# Editing a nanobody against a CMP/dCMP-type deaminase domain protein

The target is a CMP/dCMP-type deaminase domain-containing protein, and the sequence used here may cover just one domain of it.

Target sequence: MADETIVLNQLDEARLARQLKWDRRFLEIAQKVADWSKDPSTKVGTIIIDRNNRLVSTGYNGFPQGVLDLPERYNDRNAKYSMIIHSELNAIIFAKRDLRGYTLYSYPLQPCDRCAGPIIQTGIKRCVAPPCPPDKDTRWQKSFQVAQTMFKEAGVRLDLIELSPKYLGGISA

Starting nanobody: EVQLVESGGGVVQPGGSLRLSCVASRIPLRYFAFAWYRQTPGNQRDWLATIYSDGSTKYADSVKGRFTVSRDNAKNTVYLQMNSLRPEDTALYYCRDMSRGYWGQGTLVTVSS

The two are predicted to dock like this:
Amino acid sequence: MADETIVLNQLDEARLARQLKWDRRFLEIAQKVADWSKDPSTKVGTIIIDRNNRLVSTGYNGFPQGVLDLPERYNDRNAKYSMIIHSELNAIIFAKRDLRGYTLYSYPLQPCDRCAGPIIQTGIKRCVAPPCPPDKDTRWQKSFQVAQTMFKEAGVRLDLIELSPKYLGGISA
Amino acid sequence: EVQLVESGGGVVQPGGSLRLSCVASRIPLRYFAFAWYRQTPGNQRDWLATIYSDGSTKYADSVKGRFTVSRDNAKNTVYLQMNSLRPEDTALYYCRDMSRGYWGQGTLVTVSS
Repeated sequence: MADETIVLNQLDEARLARQLKWDRRFLEIAQKVADWSKDPSTKVGTIIIDRNNRLVSTGYNGFPQGVLDLPERYNDRNAKYSMIIHSELNAIIFAKRDLRGYTLYSYPLQPCDRCAGPIIQTGIKRCVAPPCPPDKDTRWQKSFQVAQTMFKEAGVRLDLIELSPKYLGGISA
Repeated sequence: EVQLVESGGGVVQPGGSLRLSCVASRIPLRYFAFAWYRQTPGNQRDWLATIYSDGSTKYADSVKGRFTVSRDNAKNTVYLQMNSLRPEDTALYYCRDMSRGYWGQGTLVTVSS
């Protein structure tokens, strides 16, 4: 096993630092996109980035275009569940192009099990999201564990990149 | 490939203390969150504690006040200090990298009279 704490050479650490810098930038964009959601309880934003770090698509959770955003629908759990389109799915649909090899960023949550399938079928290679707080309801943990299993088996990398709670607390979720 | 190696497990009497270590390779500790879990036979791994890159911590209610997670970025090592150990704390203890979900091999803690 490693005999010291030097686990990356200088070049590899520089690559990691660059990746983290861009991942945080893109998660901040996804956070801004999330703010556009009209869901009063859970606002989720997604962006899709090509191989050259170019923004390809955005999406937030919401009712389909043309479906009225009536407050009673968002406050009725059954109506909301039936009508809402997840941010990941919206970003995929709005992209209108081949997504093979691209990276998807979602905020504040990783893709759920229902979105993992469509993401895999697009050929997206990497998903990035903040880590789920470990004290969350087991229902959320089960859905995320299923998604993680699907991603692992399909060769889609999932990276969970933390943002400071203090920093995020100064910006409305 | 990230590697996590836990150590410090052993046999201890009720009320005793142990300190577990988790040495990380191929991942700089200071950028990422790390967590401790434990597992008894036939059960899922239970989350115990998380330490975030900014040094903040969270604990499961079952261990709050008895367990302390800490880190030494220079040694690329995460620690779990376990005090006031009880027989129900007997388990295989795992360190986990929260960014990609890598697990260590586990270190066995046995608390028995």

The site spans both ends of the target chain. An N-terminal helix presents acidic Asp12 and Glu13 beside hydrophobic Leu16 and Leu20. Toward the C-terminus, a strand runs from Arg157 to Ile161 and leads into Glu162, while a separate loop contributes Pro131, Pro134 and Asp135. The nanobody starts with CDR1 on the helix, CDR2 at Glu162 and CDR3 along the strand.

Numbering is sequential along each chain and follows no antibody scheme. However believable they look, all structures and binding effects here are computed, not measured.

## Arginine 30 to lysine and tyrosine 52 to arginine

With arginine 30 to lysine and tyrosine 52 to arginine, predicted binding is improved over the starting design. In CDR1, Lys30 keeps the salt bridge that arginine makes with target Glu13. In CDR2, Arg52 lies against target Glu162 as tyrosine does, but adds a salt bridge to it. Framework Trp47 also gains contact with target Asp135. The new charge pair is a plausible cause, though the edits are not tested separately. Both are carried forward.

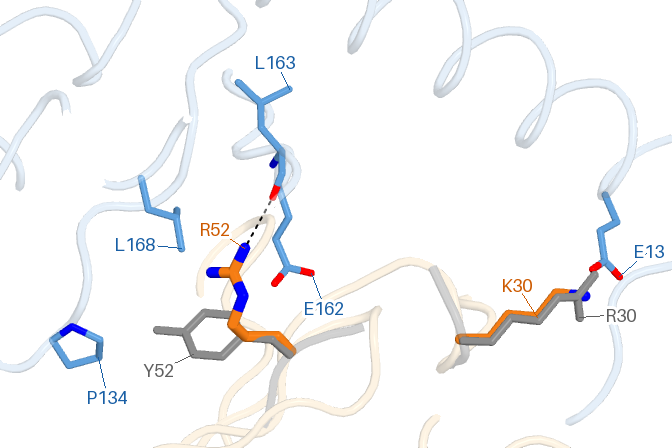
Arginine 30 to lysine and tyrosine 52 to arginine, with old side chains gray, new ones orange, and target residues, including Glu13 and Glu162, blue. Here and below, any dashes link polar atoms that lie close in one sampled model; the text counts only contacts that most of the models share.

## Serine 99 to glycine and arginine 100 to tyrosine

Changing serine 99 to glycine and arginine 100 to tyrosine sends computed binding sharply down. In the best design so far, these CDR3 residues hold the target strand: Ser99 pairs backbone to backbone with Leu160, and Arg100 forms a salt bridge with Asp159. The variant cannot be placed reliably. Tyrosine lacks the charge and glycine may loosen the backbone, so either could be responsible. Neither is kept.

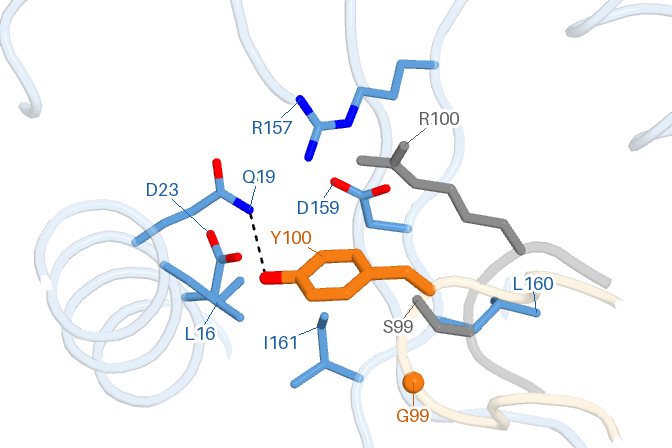
Serine 99 to glycine and arginine 100 to tyrosine, with target Arg157, Asp159 and Leu160.

## Lysine 30 to tyrosine

Predicted binding is greatly reduced by lysine 30 to tyrosine. A neutral ring cannot replace the salt bridge from this CDR1 position to target Glu13, and no dependable arrangement of the complex emerges. The charge appears to matter, and Lys30 stays.

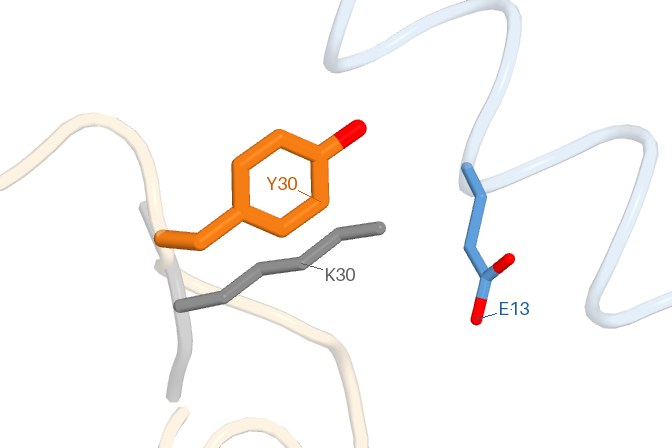
Lysine 30 to tyrosine, beside target Glu13.

## Arginine 26 to asparagine and serine 99 to aspartate

This variant combines arginine 26 to asparagine with serine 99 to aspartate, and computed binding goes far down. Arg26 in CDR1 has no stable partner to lose, whereas Ser99 bonds to the backbone of target Leu160. Aspartate might be repelled by the target's Asp159 and Glu162, but the variant's placement is too uncertain to show this. Both edits are dropped.

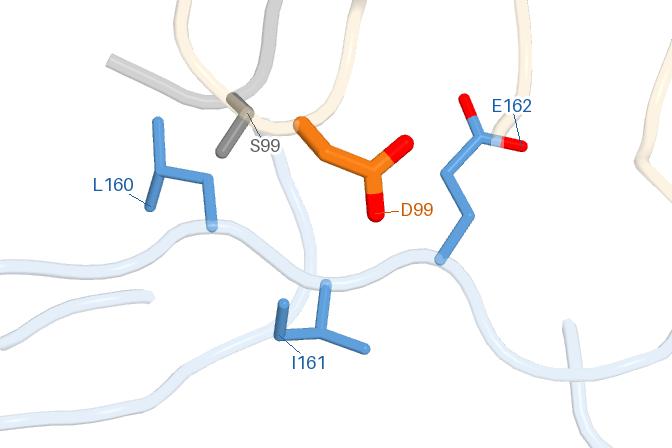
Serine 99 to aspartate, with target Leu160, Ile161 and Glu162.

## Arginine 26 to lysine

Arginine 26 to lysine improves predicted binding. Where arginine makes no lasting contact, lysine grazes target Val7 and Leu8, and the binder's Pro28 and Asn76 now rest against Val7. The slimmer side chain may let this edge of CDR1 settle against the target's N-terminal segment, although its own faint contacts explain little. Lys26 joins the best design so far.

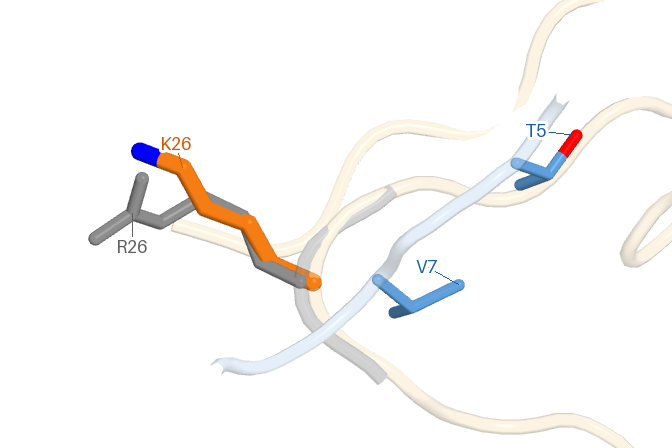
Arginine 26 to lysine, with target Thr5 and Val7.

## Lysine 26 to phenylalanine and arginine 52 to threonine

Computed binding goes down with lysine 26 to phenylalanine and arginine 52 to threonine. Phe26 finds no consistent partner, and short, neutral Thr52 only brushes target Glu162, without the salt bridge. The nanobody shifts, bringing its Asp54 onto target Pro165 and its Met98 onto target Pro134, while losing packing against target Val7 and Arg157. The new contacts apparently fail to cover the losses, and the variant is set aside.

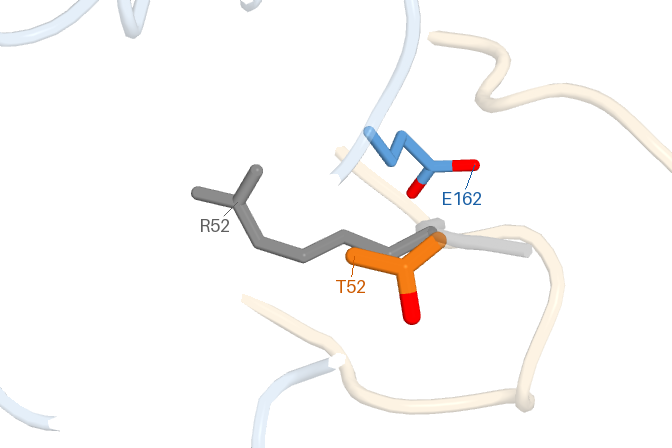
Arginine 52 to threonine, beside target Glu162.

## Phenylalanine 32 to valine and serine 99 to glycine

Together, phenylalanine 32 to valine and serine 99 to glycine greatly reduce predicted binding. Phe32 in CDR1 covers target Leu16 and Leu20, while Ser99 now bonds to the backbone of target Leu160 through both its backbone and its hydroxyl. Valine has less reach, and glycine has no hydroxyl. Both helix and strand contacts may suffer, but the variant gives no trustworthy structure to check. Neither edit is retained.

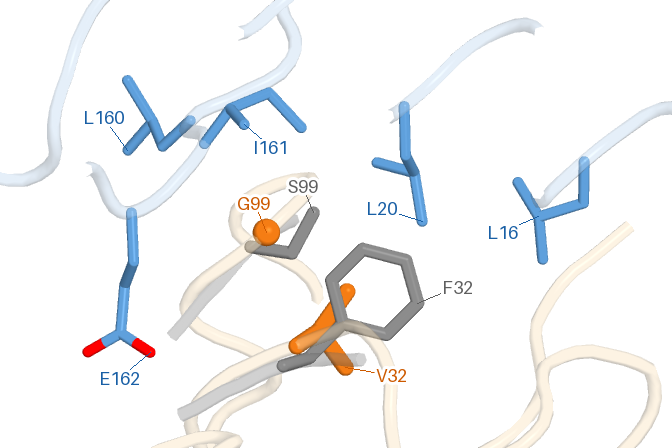
Phenylalanine 32 to valine and serine 99 to glycine, with target Leu16, Leu20 and Leu160.

## Lysine 30 to leucine

After lysine 30 to leucine, computed binding falls steeply. Leucine cannot form the salt bridge with target Glu13, and the nanobody's position becomes uncertain. An aromatic and an aliphatic replacement now fare alike, which suggests that this position needs a positive charge. Lys30 remains.

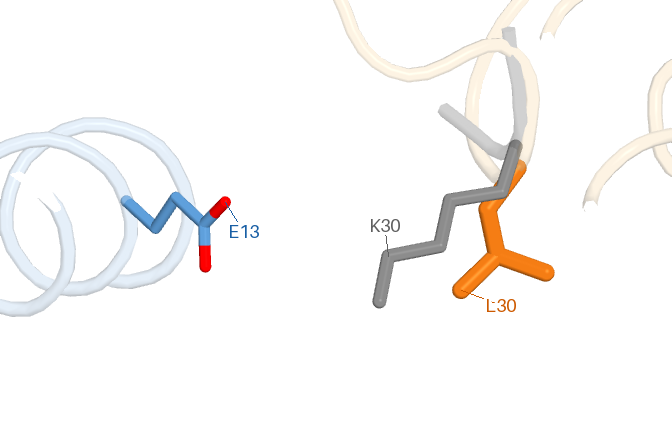
Lysine 30 to leucine, beside target Glu13.

## Phenylalanine 32 to asparagine

Phenylalanine 32 to asparagine leaves predicted binding much reduced. The ring that lies on target Leu16 and Leu20 gives way to a small polar amide, a poor partner for hydrocarbon, and no clear binding mode is found. Made alone, this edit points to Phe32 as a hydrophobic anchor in its own right. The ring is kept.

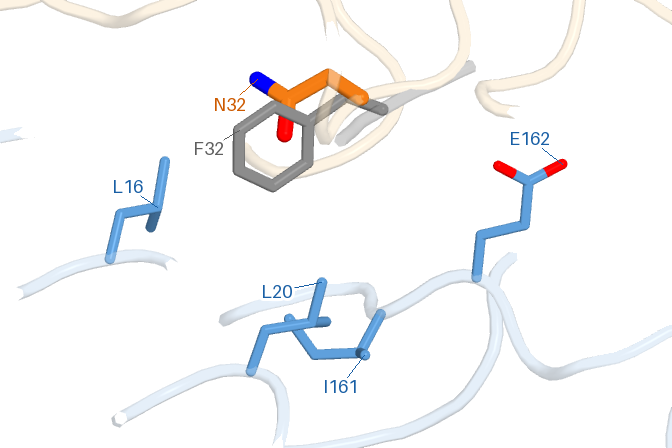
Phenylalanine 32 to asparagine, with target Leu16 and Leu20.

## Tyrosine 31 to lysine

Computed binding goes down heavily with tyrosine 31 to lysine. In the best design so far, this CDR1 tyrosine hydrogen-bonds to target Glu13 and lies across Glu13, Leu16 and Leu20. Lysine could in principle pair with the glutamate, but it offers the leucines no broad ring, which may be why the variant has no well-defined position. The edit is discarded.

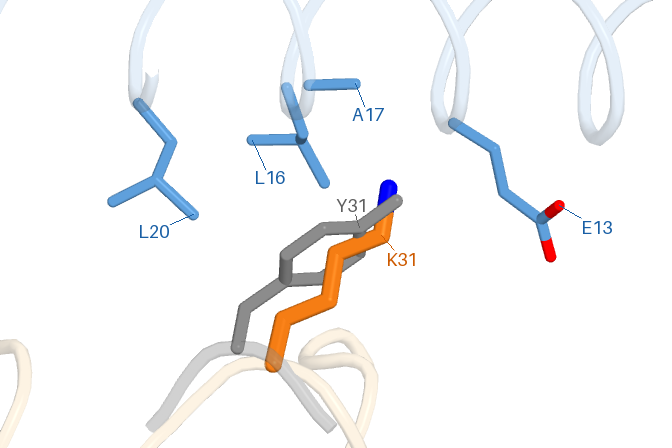
Tyrosine 31 to lysine, with target Glu13, Leu16, Ala17 and Leu20.

## Tyrosine 31 to asparagine

With tyrosine 31 to asparagine, predicted binding is again greatly reduced, and the modelled complex is unreliable. Asparagine can form hydrogen bonds but is probably too short and polar to span target Glu13 and the leucines. Both replacements suggest that the helix favors a large ring with a polar tip, and Tyr31 stays.

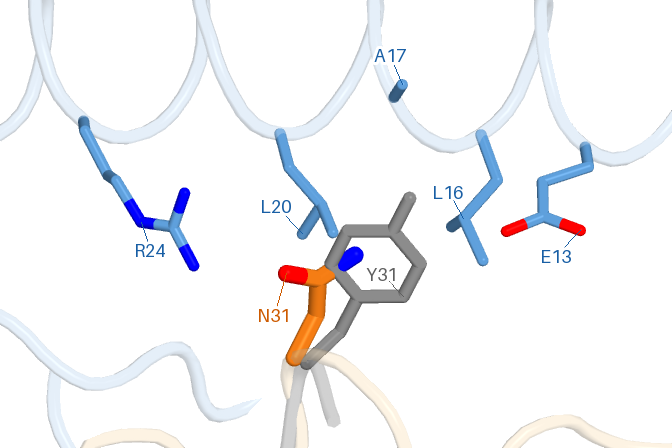
Tyrosine 31 to asparagine, laid onto the earlier design's pose, with target Glu13, Leu16 and Leu20.

## Isoleucine 27 to leucine and arginine 100 to glycine

Pairing isoleucine 27 to leucine with arginine 100 to glycine drives computed binding far down. In CDR1, Ile27 only skims target Val7, and leucine loses even that. Glycine gives up the salt bridge to target Asp159 and the packing against target Arg157. The nanobody shifts, and its Pro28 and Asn76 leave Val7. Arg100 may be worth its proximity to the like-charged Arg157, although the CDR1 edit could share the blame. Neither edit goes forward.

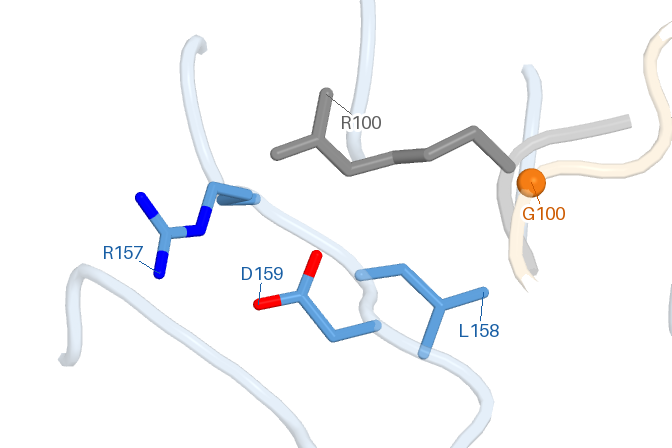
Arginine 100 to glycine, with target Arg157, Leu158 and Asp159.

## Lysine 26 to tyrosine and proline 28 to phenylalanine

With lysine 26 to tyrosine and proline 28 to phenylalanine, predicted binding is essentially unchanged. In CDR1, Pro28 touches target Val7, Leu8 and Leu16, whereas Phe28 lies along the helix on Asp12, Glu13 and Leu16. Tyr26 has no regular partner, and packing is lost between binder Asn76 and target Val7, and between binder Arg100 and target Arg157. Gains and losses may cancel. The best design so far stands.

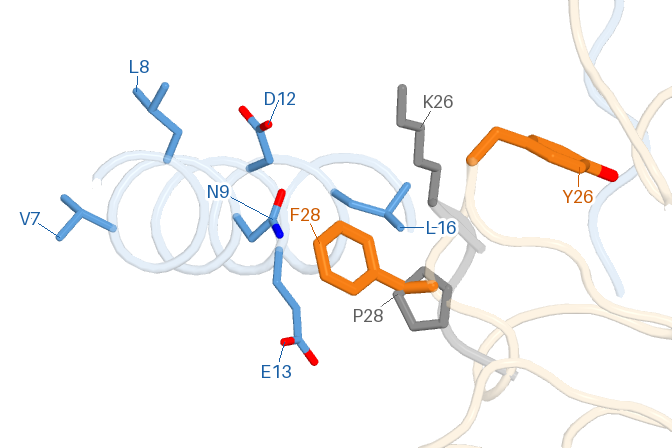
Lysine 26 to tyrosine and proline 28 to phenylalanine, with target Val7, Leu8, Asp12, Glu13 and Leu16.

## Serine 53 to arginine

Serine 53 to arginine reduces predicted binding. This CDR2 serine holds target Glu162 through both backbone and side-chain hydrogen bonds. Arginine keeps only the backbone bond and brings a positive charge near target Arg24, while binder Ala33 loses its own backbone bond to Glu162. Repulsion and crowding are likely causes, and Ser53 is retained.

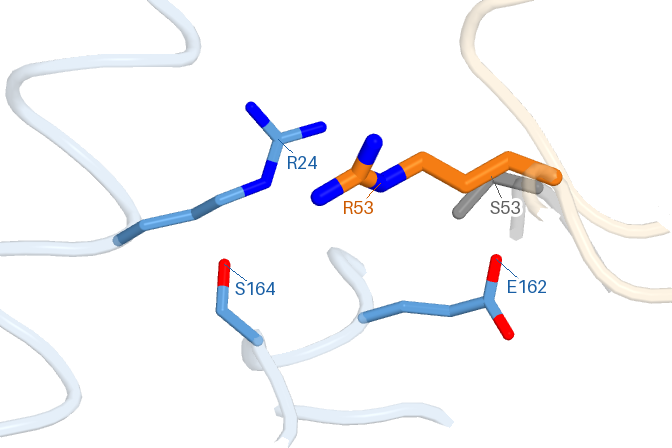
Serine 53 to arginine, with target Arg24, Glu162 and Ser164.

## Alanine 33 to methionine

On changing alanine 33 to methionine, computed binding goes up. This CDR1 position keeps its backbone hydrogen bond and packing with target Glu162, and the longer side chain also reaches target Pro131. Binder Arg52 gains contact with target Leu168. Flexible, nonpolar methionine seems to fill spare room without disturbing the polar contacts. The edit is carried forward.

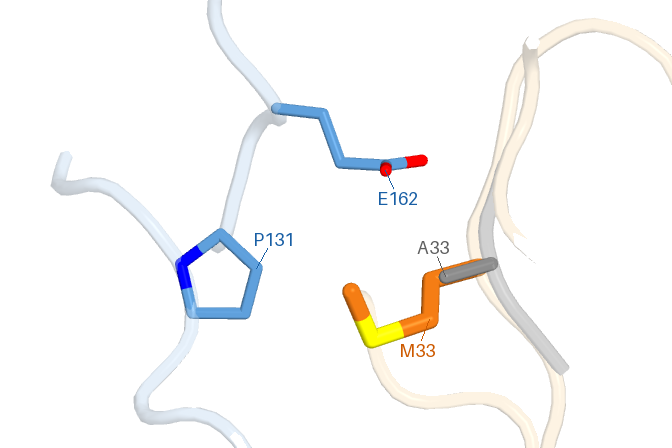
Alanine 33 to methionine, with target Pro131 and Glu162.

## Proline 28 to phenylalanine and glycine 101 to leucine

Combining proline 28 to phenylalanine with glycine 101 to leucine improves predicted binding. Phe28 again trades target Val7 and Leu8 for Asp12 and Glu13 while keeping Leu16, and binder Asn76 loses Val7. In CDR3, where glycine has no steady partner, Leu101 nestles against target Gln148 and Leu160. That added packing is an attractive explanation, but neither edit is tested alone, so the credit stays with the pair. Both are kept.

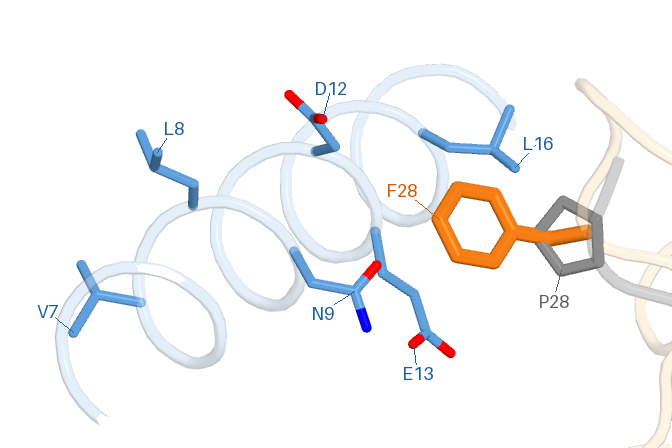
Proline 28 to phenylalanine, with target Val7, Leu8, Asp12, Glu13 and Leu16.

## The final design

The best design overall carries lysine at 26, phenylalanine at 28, lysine at 30, methionine at 33, arginine at 52 and leucine at 101. Its predicted binding is greatly improved over the start, and its interface is modelled with confidence.

Final sequence: EVQLVESGGGVVQPGGSLRLSCVASKIFLKYFMFAWYRQTPGNQRDWLATIRSDGSTKYADSVKGRFTVSRDNAKNTVYLQMNSLRPEDTALYYCRDMSRLYWGQGTLVTVSS

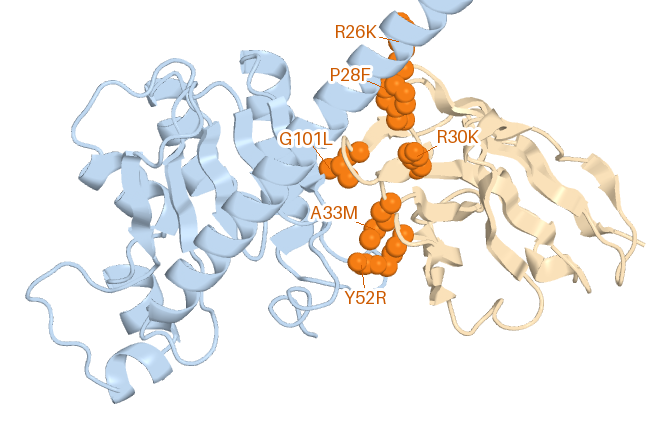
The final complex, with the target pale blue, the binder pale orange and side chains that differ from the start as orange spheres.

## What this target wants from a binder

On the target helix, the predictions favor a positive residue at binder position 30 for Glu13, and aromatic rings at 31 and 32 for Leu16 and Leu20. Around target Glu162, they favor arginine at 52, a small hydrogen-bonding serine at 53, and a longer nonpolar side chain at 33 that reaches Pro131. Lysine is preferred to arginine at 26, though it makes little contact.

Along the target strand, the favored CDR3 has Ser99 bonding to the Leu160 backbone, Arg100 pairing with Asp159 and Leu101 adding packing. These preferences, like those for Phe28 and Arg52, rest on paired edits. The binder's Trp47, Lys58 and Met98 meet the target loop at Pro134 and Asp135, but remain untested.

The predictions argue against neutral residues at 30, polar replacements for the rings at 31 and 32, a bulky positive residue at 53 near target Arg24, and, less certainly, glycine at 99 or 100. They reward packing that is added while the existing salt bridges and backbone hydrogen bonds stay intact.